The surface this binder covers, on a nucleotidyltransferase from Pseudomonadota, runs from a helix with exposed leucine and phenylalanine side chains, across strands bearing aspartates, to a loop with a pair of prolines and a lysine. The binder is a 64-residue minibinder made of two helices joined by a loop. All structures here are computed, and each outcome is a model's rating of the interface rather than a measurement.

Target sequence: MRPSVAINLKRAAVRELANRFHTANPRIFGSVLHGTDQDGSDLDVLVDALPGTTLFDLGGLQAELEDLLGVRVDVLTPGDLPPKIRDRVLAEAQPV

Starting binder: LLKKLIAFYQFTNVFITRVQKFLKLVKDNDDGDDADENEKILMRIIRTFIEQAIEYIASIKRDL

Co-folded model of the target and the binder:
Amino acid sequence: MRPSVAINLKRAAVRELANRFHTANPRIFGSVLHGTDQDGSDLDVLVDALPGTTLFDLGGLQAELEDLLGVRVDVLTPGDLPPKIRDRVLAEAQPV
Amino acid sequence: LLKKLIAFYQFTNVFITRVQKFLKLVKDNDDGDDADENEKILMRIIRTFIEQAIEYIASIKRDL
């Protein structure tokens, strides 16, 4: 299944998972944003890590999103983006 | 114990994913201007992983 199809079916559940794992403002970027995603593409998800959030939280979020959506998911925060593209990616990203 | 191993697996897996994605984004978009800052970000990602792994292992030892 294409990641764009999977996420459109499950938007509310994605938002609930982000909240449960101590993150905020889930949004997408990359191939799904540009409509170039194919079957087998990764879903690129950007979240804000709230104070105290750990990689254990983000790892759980990534795993639960993969189970929910049936696709591979990359979970990143703004600080994980290279500086050259950070502002553009943040401006382009679409809220879940 | 099984839940703790699964959590550690997920912790490791997200670290690997973040490193792989960061390096791909740098490769696809880098003209060399930000090499020092990209290195600092990568080192922060690695340092965070190591520090949290050490703390997690210590917490498991306390519970034994």

Each trial mutates the template, meaning the best design so far, and is compared with it.

## Trial 1

Q: What does K21H+V26W+N29W, in the binder's first helix, do to the starting design?

A: The variant is predicted to bind worse. Binder Lys21 forms a salt bridge with target Asp44, whereas His21 offers a hydrogen bond there and packs against Asp74. Trp26 only grazes target Pro82, where Val26 rests firmly. Trp29 reaches target Arg88 but lacks the backbone hydrogen bond between Asn29 and target Lys84. Any of these losses could matter, and the template stays as it is.

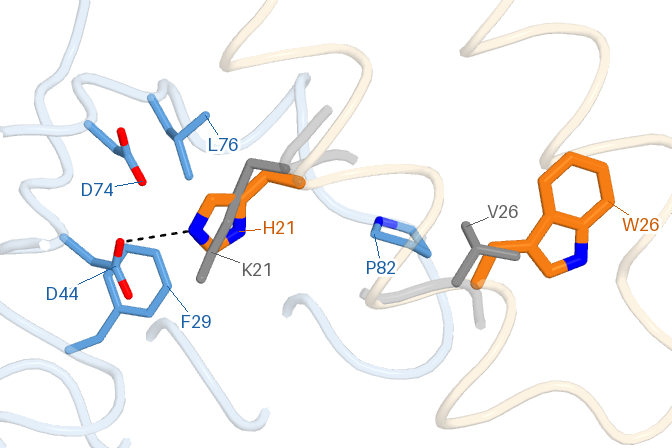
K21H and V26W near target Phe29, Asp44, Asp74, Leu76 and Pro82, with old side chains in gray, new ones in orange and target residues in blue. Each close-up shows one of several predicted models, with close polar atoms joined by dashes; some don't hold up in repeat predictions, and the text doesn't count them.

## Trial 2

Q: How does V14Y+R18K+R44V, which alters both helices, compare with the template?

A: It scores above it, and all three mutations are carried forward. In the first helix, Tyr14 keeps the valine's contacts with target Leu55, Leu58, Gly59 and Gln62, and extends to Val75, hydrogen bonding to its backbone. Lys18 retains the salt bridge to target Asp80 but loses the arginine's packing against Leu55 and Leu76. In the second helix, Val44 gives up the bonds Arg44 makes to target Asp80 and the Gly79 backbone. The tyrosine's reach from helix to strand is a plausible source of the gain, though this trial does not isolate it.

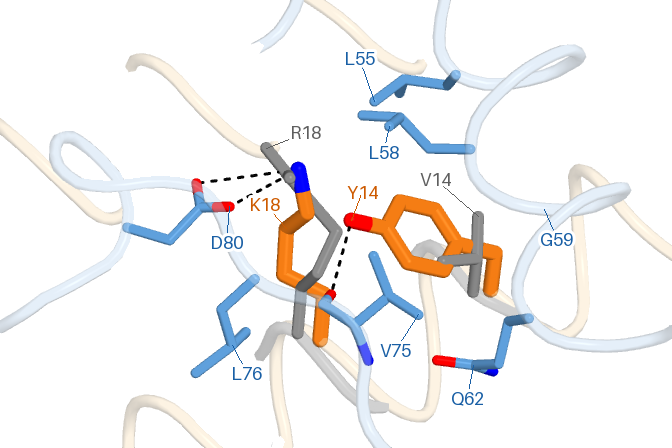
V14Y and R18K among target Leu55, Gln62, Val75, Leu76 and Asp80.

## Trial 3

Q: What happens when Y14W+K18Y+N29W places larger aromatic side chains along the first helix?

A: The modelled interaction gets much weaker, and the mutations are dropped. The binder can no longer be placed reliably, so its new contacts are unknown. Tryptophan lacks the hydroxyl with which Tyr14 can bond to target Val75, and Tyr18 has no positive charge for target Asp80. Crowding is also possible, at these positions or where Asn29 meets target Ile85.

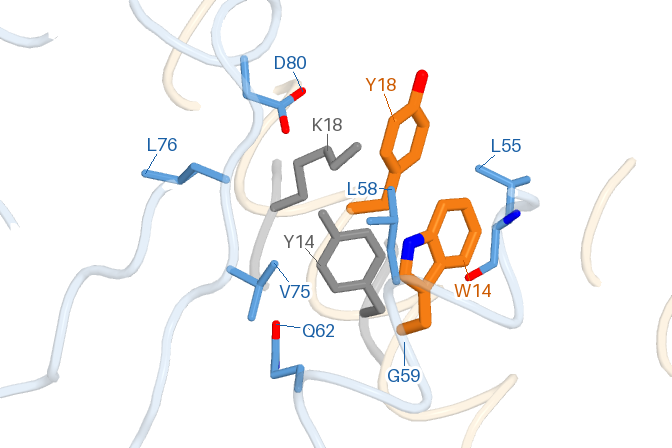
Y14W and K18Y, shown with target Leu55, Leu58, Gln62, Val75 and Asp80.

## Trial 4

Q: What is the effect of K21V, which puts a short hydrophobic side chain in the first helix?

A: It is predicted to be harmful. In the template, Lys21 forms salt bridges with target Asp44 and Asp74. Valine still touches Asp74 and Leu76 but cannot pair with either charge, which suggests that packing alone is not enough at this acidic patch. Lys21 stays.

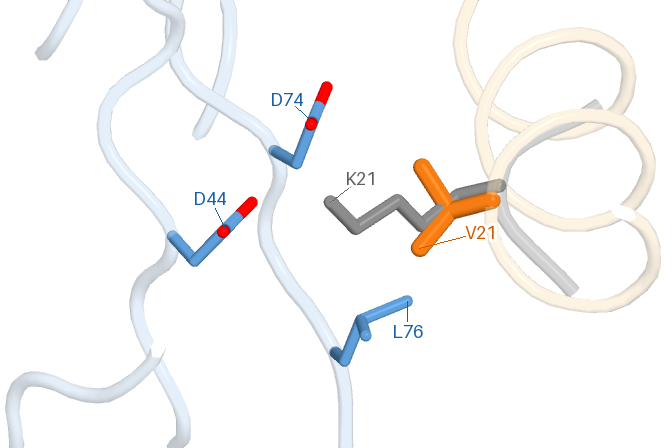
K21V beside target Asp44, Asp74 and Leu76.

## Trial 5

Q: How does the design fare with F22S+N29I+I41D, spread over both helices?

A: It scores far below the template and is set aside, with no dependable bound structure to inspect. In the template, Phe22 lies against target Asp80 and Pro82, Asn29 against Ile85, and Ile41 against Pro83. Proline rings offer nonpolar surface, which a small serine or a charged aspartate would probably cover poorly. The share of each mutation is unknown.

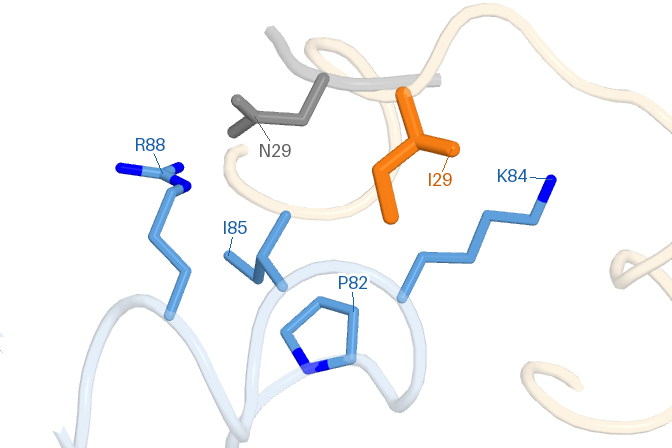
N29I with target Pro82, Lys84, Ile85 and Arg88.

## Trial 6

Q: What follows from F11V+L25D+Q52V, two mutations in the first helix and one in the second?

A: Predicted binding is far worse, and the template is kept. The variant's placement is uncertain, so only the old contacts offer clues. Phe11 covers target Leu55 and Phe56, Leu25 covers Pro82 and Ile85, and Gln52 sits against Thr54 and Leu55, hydrogen bonding to the latter's backbone. Together the mutations shrink a hydrophobic side chain, put a charge by nonpolar surface and remove a hydrogen-bonding group, and each could contribute.

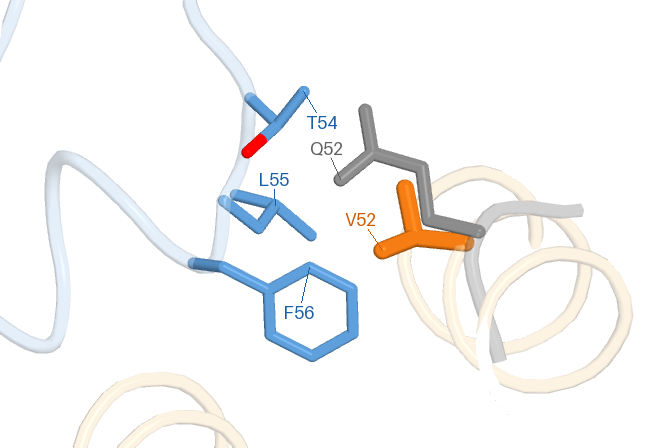
Q52V next to target Thr54, Leu55 and Phe56.

## Trial 7

Q: Y56F removes a hydroxyl from the binder's second helix. What is the result?

A: The mutation is predicted to be harmless but brings no clear gain, so the template keeps Tyr56. Either ring rests against the target's Phe56, which suggests that the hydroxyl adds little to this contact.

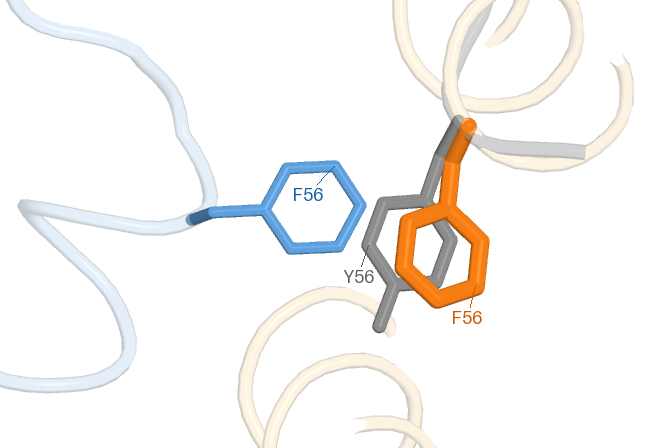
Binder mutation Y56F opposite the target's Phe56.

## Trial 8

Q: What does F11Q, an amide in place of a ring in the first helix, do?

A: It makes the modelled interaction much weaker and is not kept. Gln11 still touches target Leu55 and Phe56, but a polar amide is probably a poor partner for these hydrophobic side chains. Nearby contacts shift too: binder Ala7 replaces Phe8 against target Phe56, and binder Gln10 leaves target Ala63.

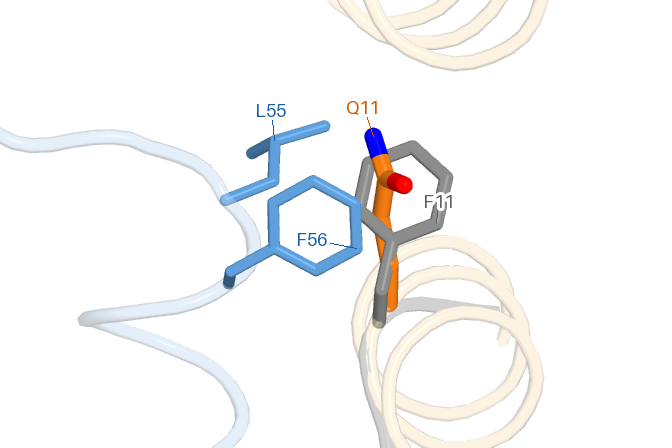
F11Q against target Leu55 and Phe56.

## Trial 9

Q: And how does F11T fare at the same position?

A: It scores below the template, though by less than the glutamine variant. Thr11 also contacts target Leu55 and Phe56, while farther away binder Glu37 loses touch with target Pro83. Threonine's methyl group may replace a little of the ring's nonpolar surface, but touching the same residues need not mean covering them equally well. Phe11 remains.

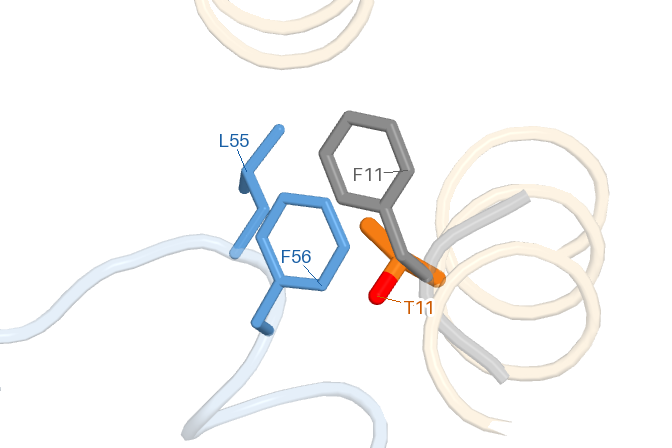
F11T alongside target Leu55 and Phe56.

## Trial 10

Q: F11L+V26M+F49M exchanges hydrophobic side chains for other hydrophobic ones. How does it compare?

A: The variant is predicted to bind far worse and is discarded. No trustworthy arrangement of the complex emerges. In the template, Phe11 meets target Leu55 and Phe56, Val26 meets Pro82, and Phe49, on the second helix, only brushes Leu55. Losing the rings might disturb the interface or the packing between the binder's own helices, but the contacts cannot settle this.

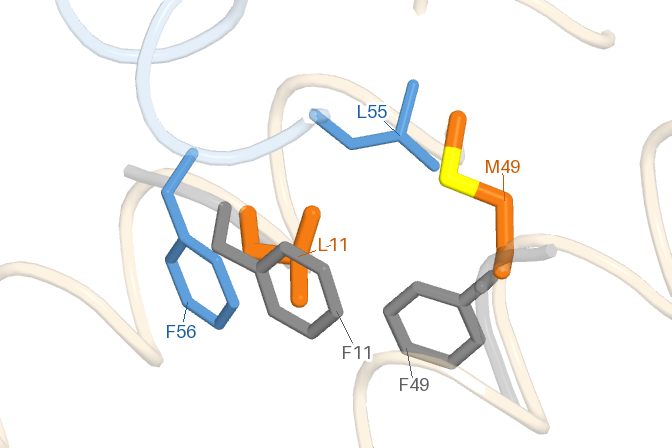
F11L and F49M near target Leu55 and Phe56.

## Trial 11

Q: What does K21H do on its own?

A: The modelled interaction gets weaker, so Lys21 is retained. Histidine packs against target Asp74 and Leu76 and hydrogen bonds to Asp74, but the salt bridges to Asp44 and Asp74 are gone. Since histidine is mostly uncharged at neutral pH, this result and K21V both point to a need for positive charge here.

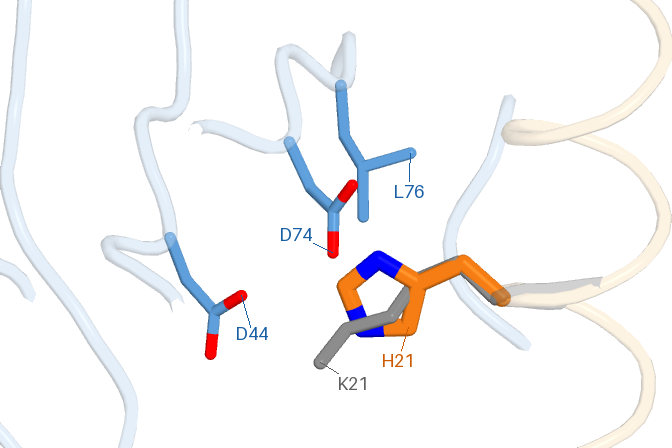
K21H with target Asp44, Asp74 and Leu76.

## Trial 12

Q: How does the design respond to Y14R, which adds a positive charge to the first helix?

A: The mutation is predicted to be very harmful, and Tyr14 stays. Arg14 still hydrogen bonds to the backbone of target Val75 and touches Leu58 and Gly59, and it adds a salt bridge to Asp80. However, it loses the ring's packing against Leu55, Gln62 and Val75, and binder Lys21, Asp31 and Gln52 lose some packing too. Filling this site seems to matter more than adding a charge pair.

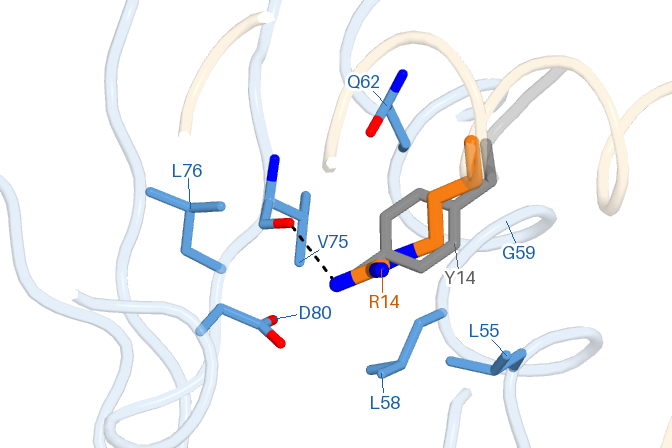
Y14R amid target Leu55, Leu58, Gly59, Gln62, Val75 and Asp80.

## Trial 13

Q: What comes of D34H, in the loop between the binder's helices?

A: This variant is predicted to bind better and becomes the template. Asp34 hardly reaches target Pro83 and Lys84, whereas His34 packs against both. The loop also changes how it holds Lys84: binder Asp33 takes over the salt bridge from Asp31, and Asp30 comes into contact. A ring probably suits the proline and the lysine's hydrocarbon stem better than a carboxylate does, and may ease repulsion within this acidic loop.

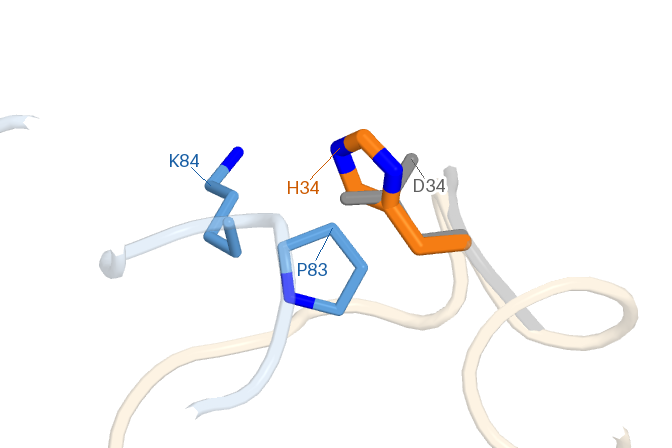
D34H beside target Pro83 and Lys84.

## Trial 14

Q: V44R returns the starting arginine to the second helix. What is its effect?

A: The variant scores about level with the template, which keeps Val44. Valine has no lasting contact with the target, while arginine restores the salt bridge to Asp80 and the hydrogen bond to the Gly79 backbone. These contacts do not explain the lack of gain. Perhaps the cost of fixing a flexible, well-hydrated side chain in place offsets them.

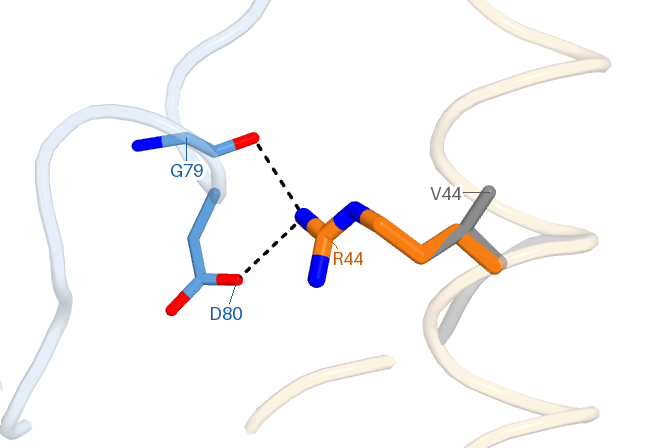
V44R near target Gly79 and Asp80.

## Trial 15

Q: What happens when Y56A removes the whole ring from this second-helix position?

A: Predicted binding is essentially unchanged, and so the template stands. Ala56 still touches the target's Phe56, and binder Ala7 now does as well. Together with Y56F, this suggests that the interface depends little on a ring at binder position 56.

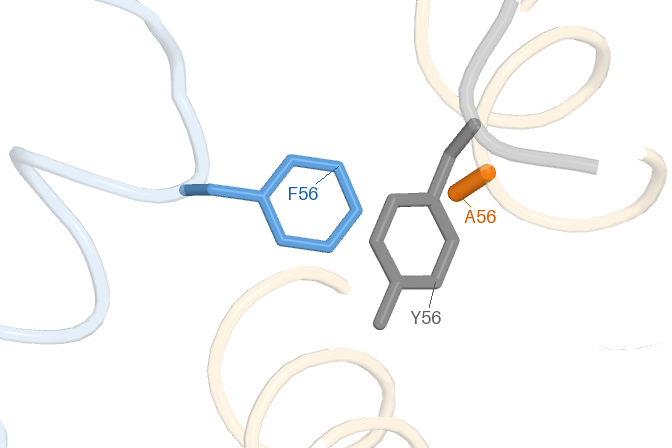
Binder mutation Y56A facing the target's Phe56.

## Trial 16

Q: How does K18L, which swaps a charge for a hydrophobic side chain in the first helix, turn out?

A: The modelled interaction gets stronger, and Leu18 is adopted. Like lysine, it packs against target Asp80, but it forms no salt bridge and gains no new partner, so the contacts alone do not account for the result. Leucine may be cheaper to shield from water at this position, or it may steady the helix.

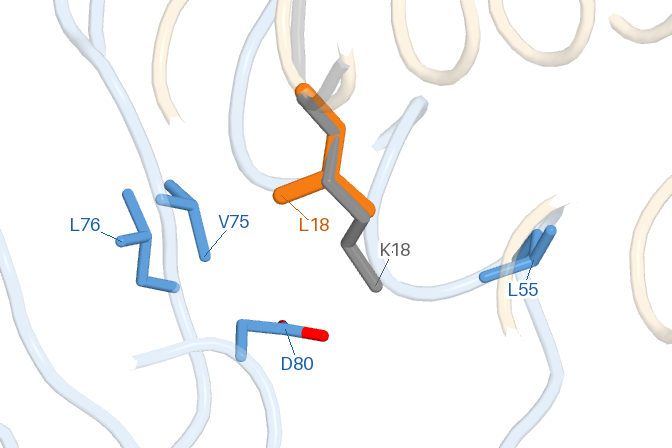
K18L with target Leu55, Val75, Leu76 and Asp80.

## The resulting design

The best design in the series carries V14Y+R18L+D34H+R44V relative to the start. It is predicted to bind far better than the starting binder, and its interface is modelled with confidence.

Final binder: LLKKLIAFYQFTNYFITLVQKFLKLVKDNDDGDHADENEKILMVIIRTFIEQAIEYIASIKRDL

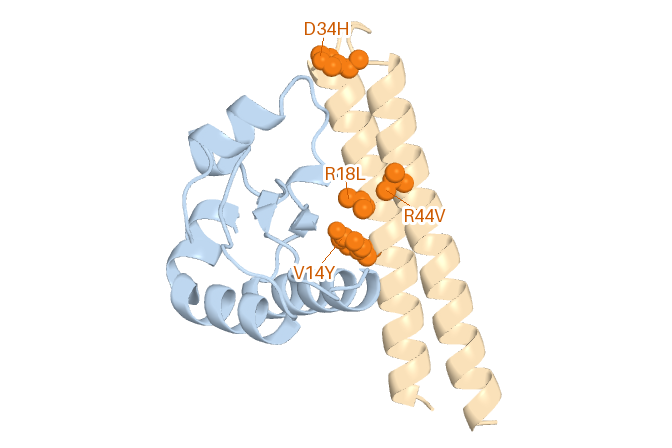
The whole final complex, with the target in pale blue, the binder in pale orange and side chains that differ from the start as orange spheres.

## What this target wants from a binder

The predictions favor an interface carried mainly by the binder's first helix. Single mutations support phenylalanine at position 11 over target Leu55 and Phe56, tyrosine at 14 spanning from the target's helix to the Val75 backbone, and lysine at 21 for target Asp44 and Asp74. Leucine is preferred to lysine at 18, and histidine to aspartate at loop position 34. Hydrophobic side chains at 22, 25 and 41 also appear to suit the target's proline loop, although that evidence comes only from combined mutations. Positions 44 and 56 tolerate the alternatives tried.

The predictions argue against polar residues at 11, arginine at 14 and loss of the charge at 21. They also caution against choosing a residue merely for a salt bridge to target Asp80, since no single mutation at 14, 18 or 44 shows an advantage for the side chain that forms it.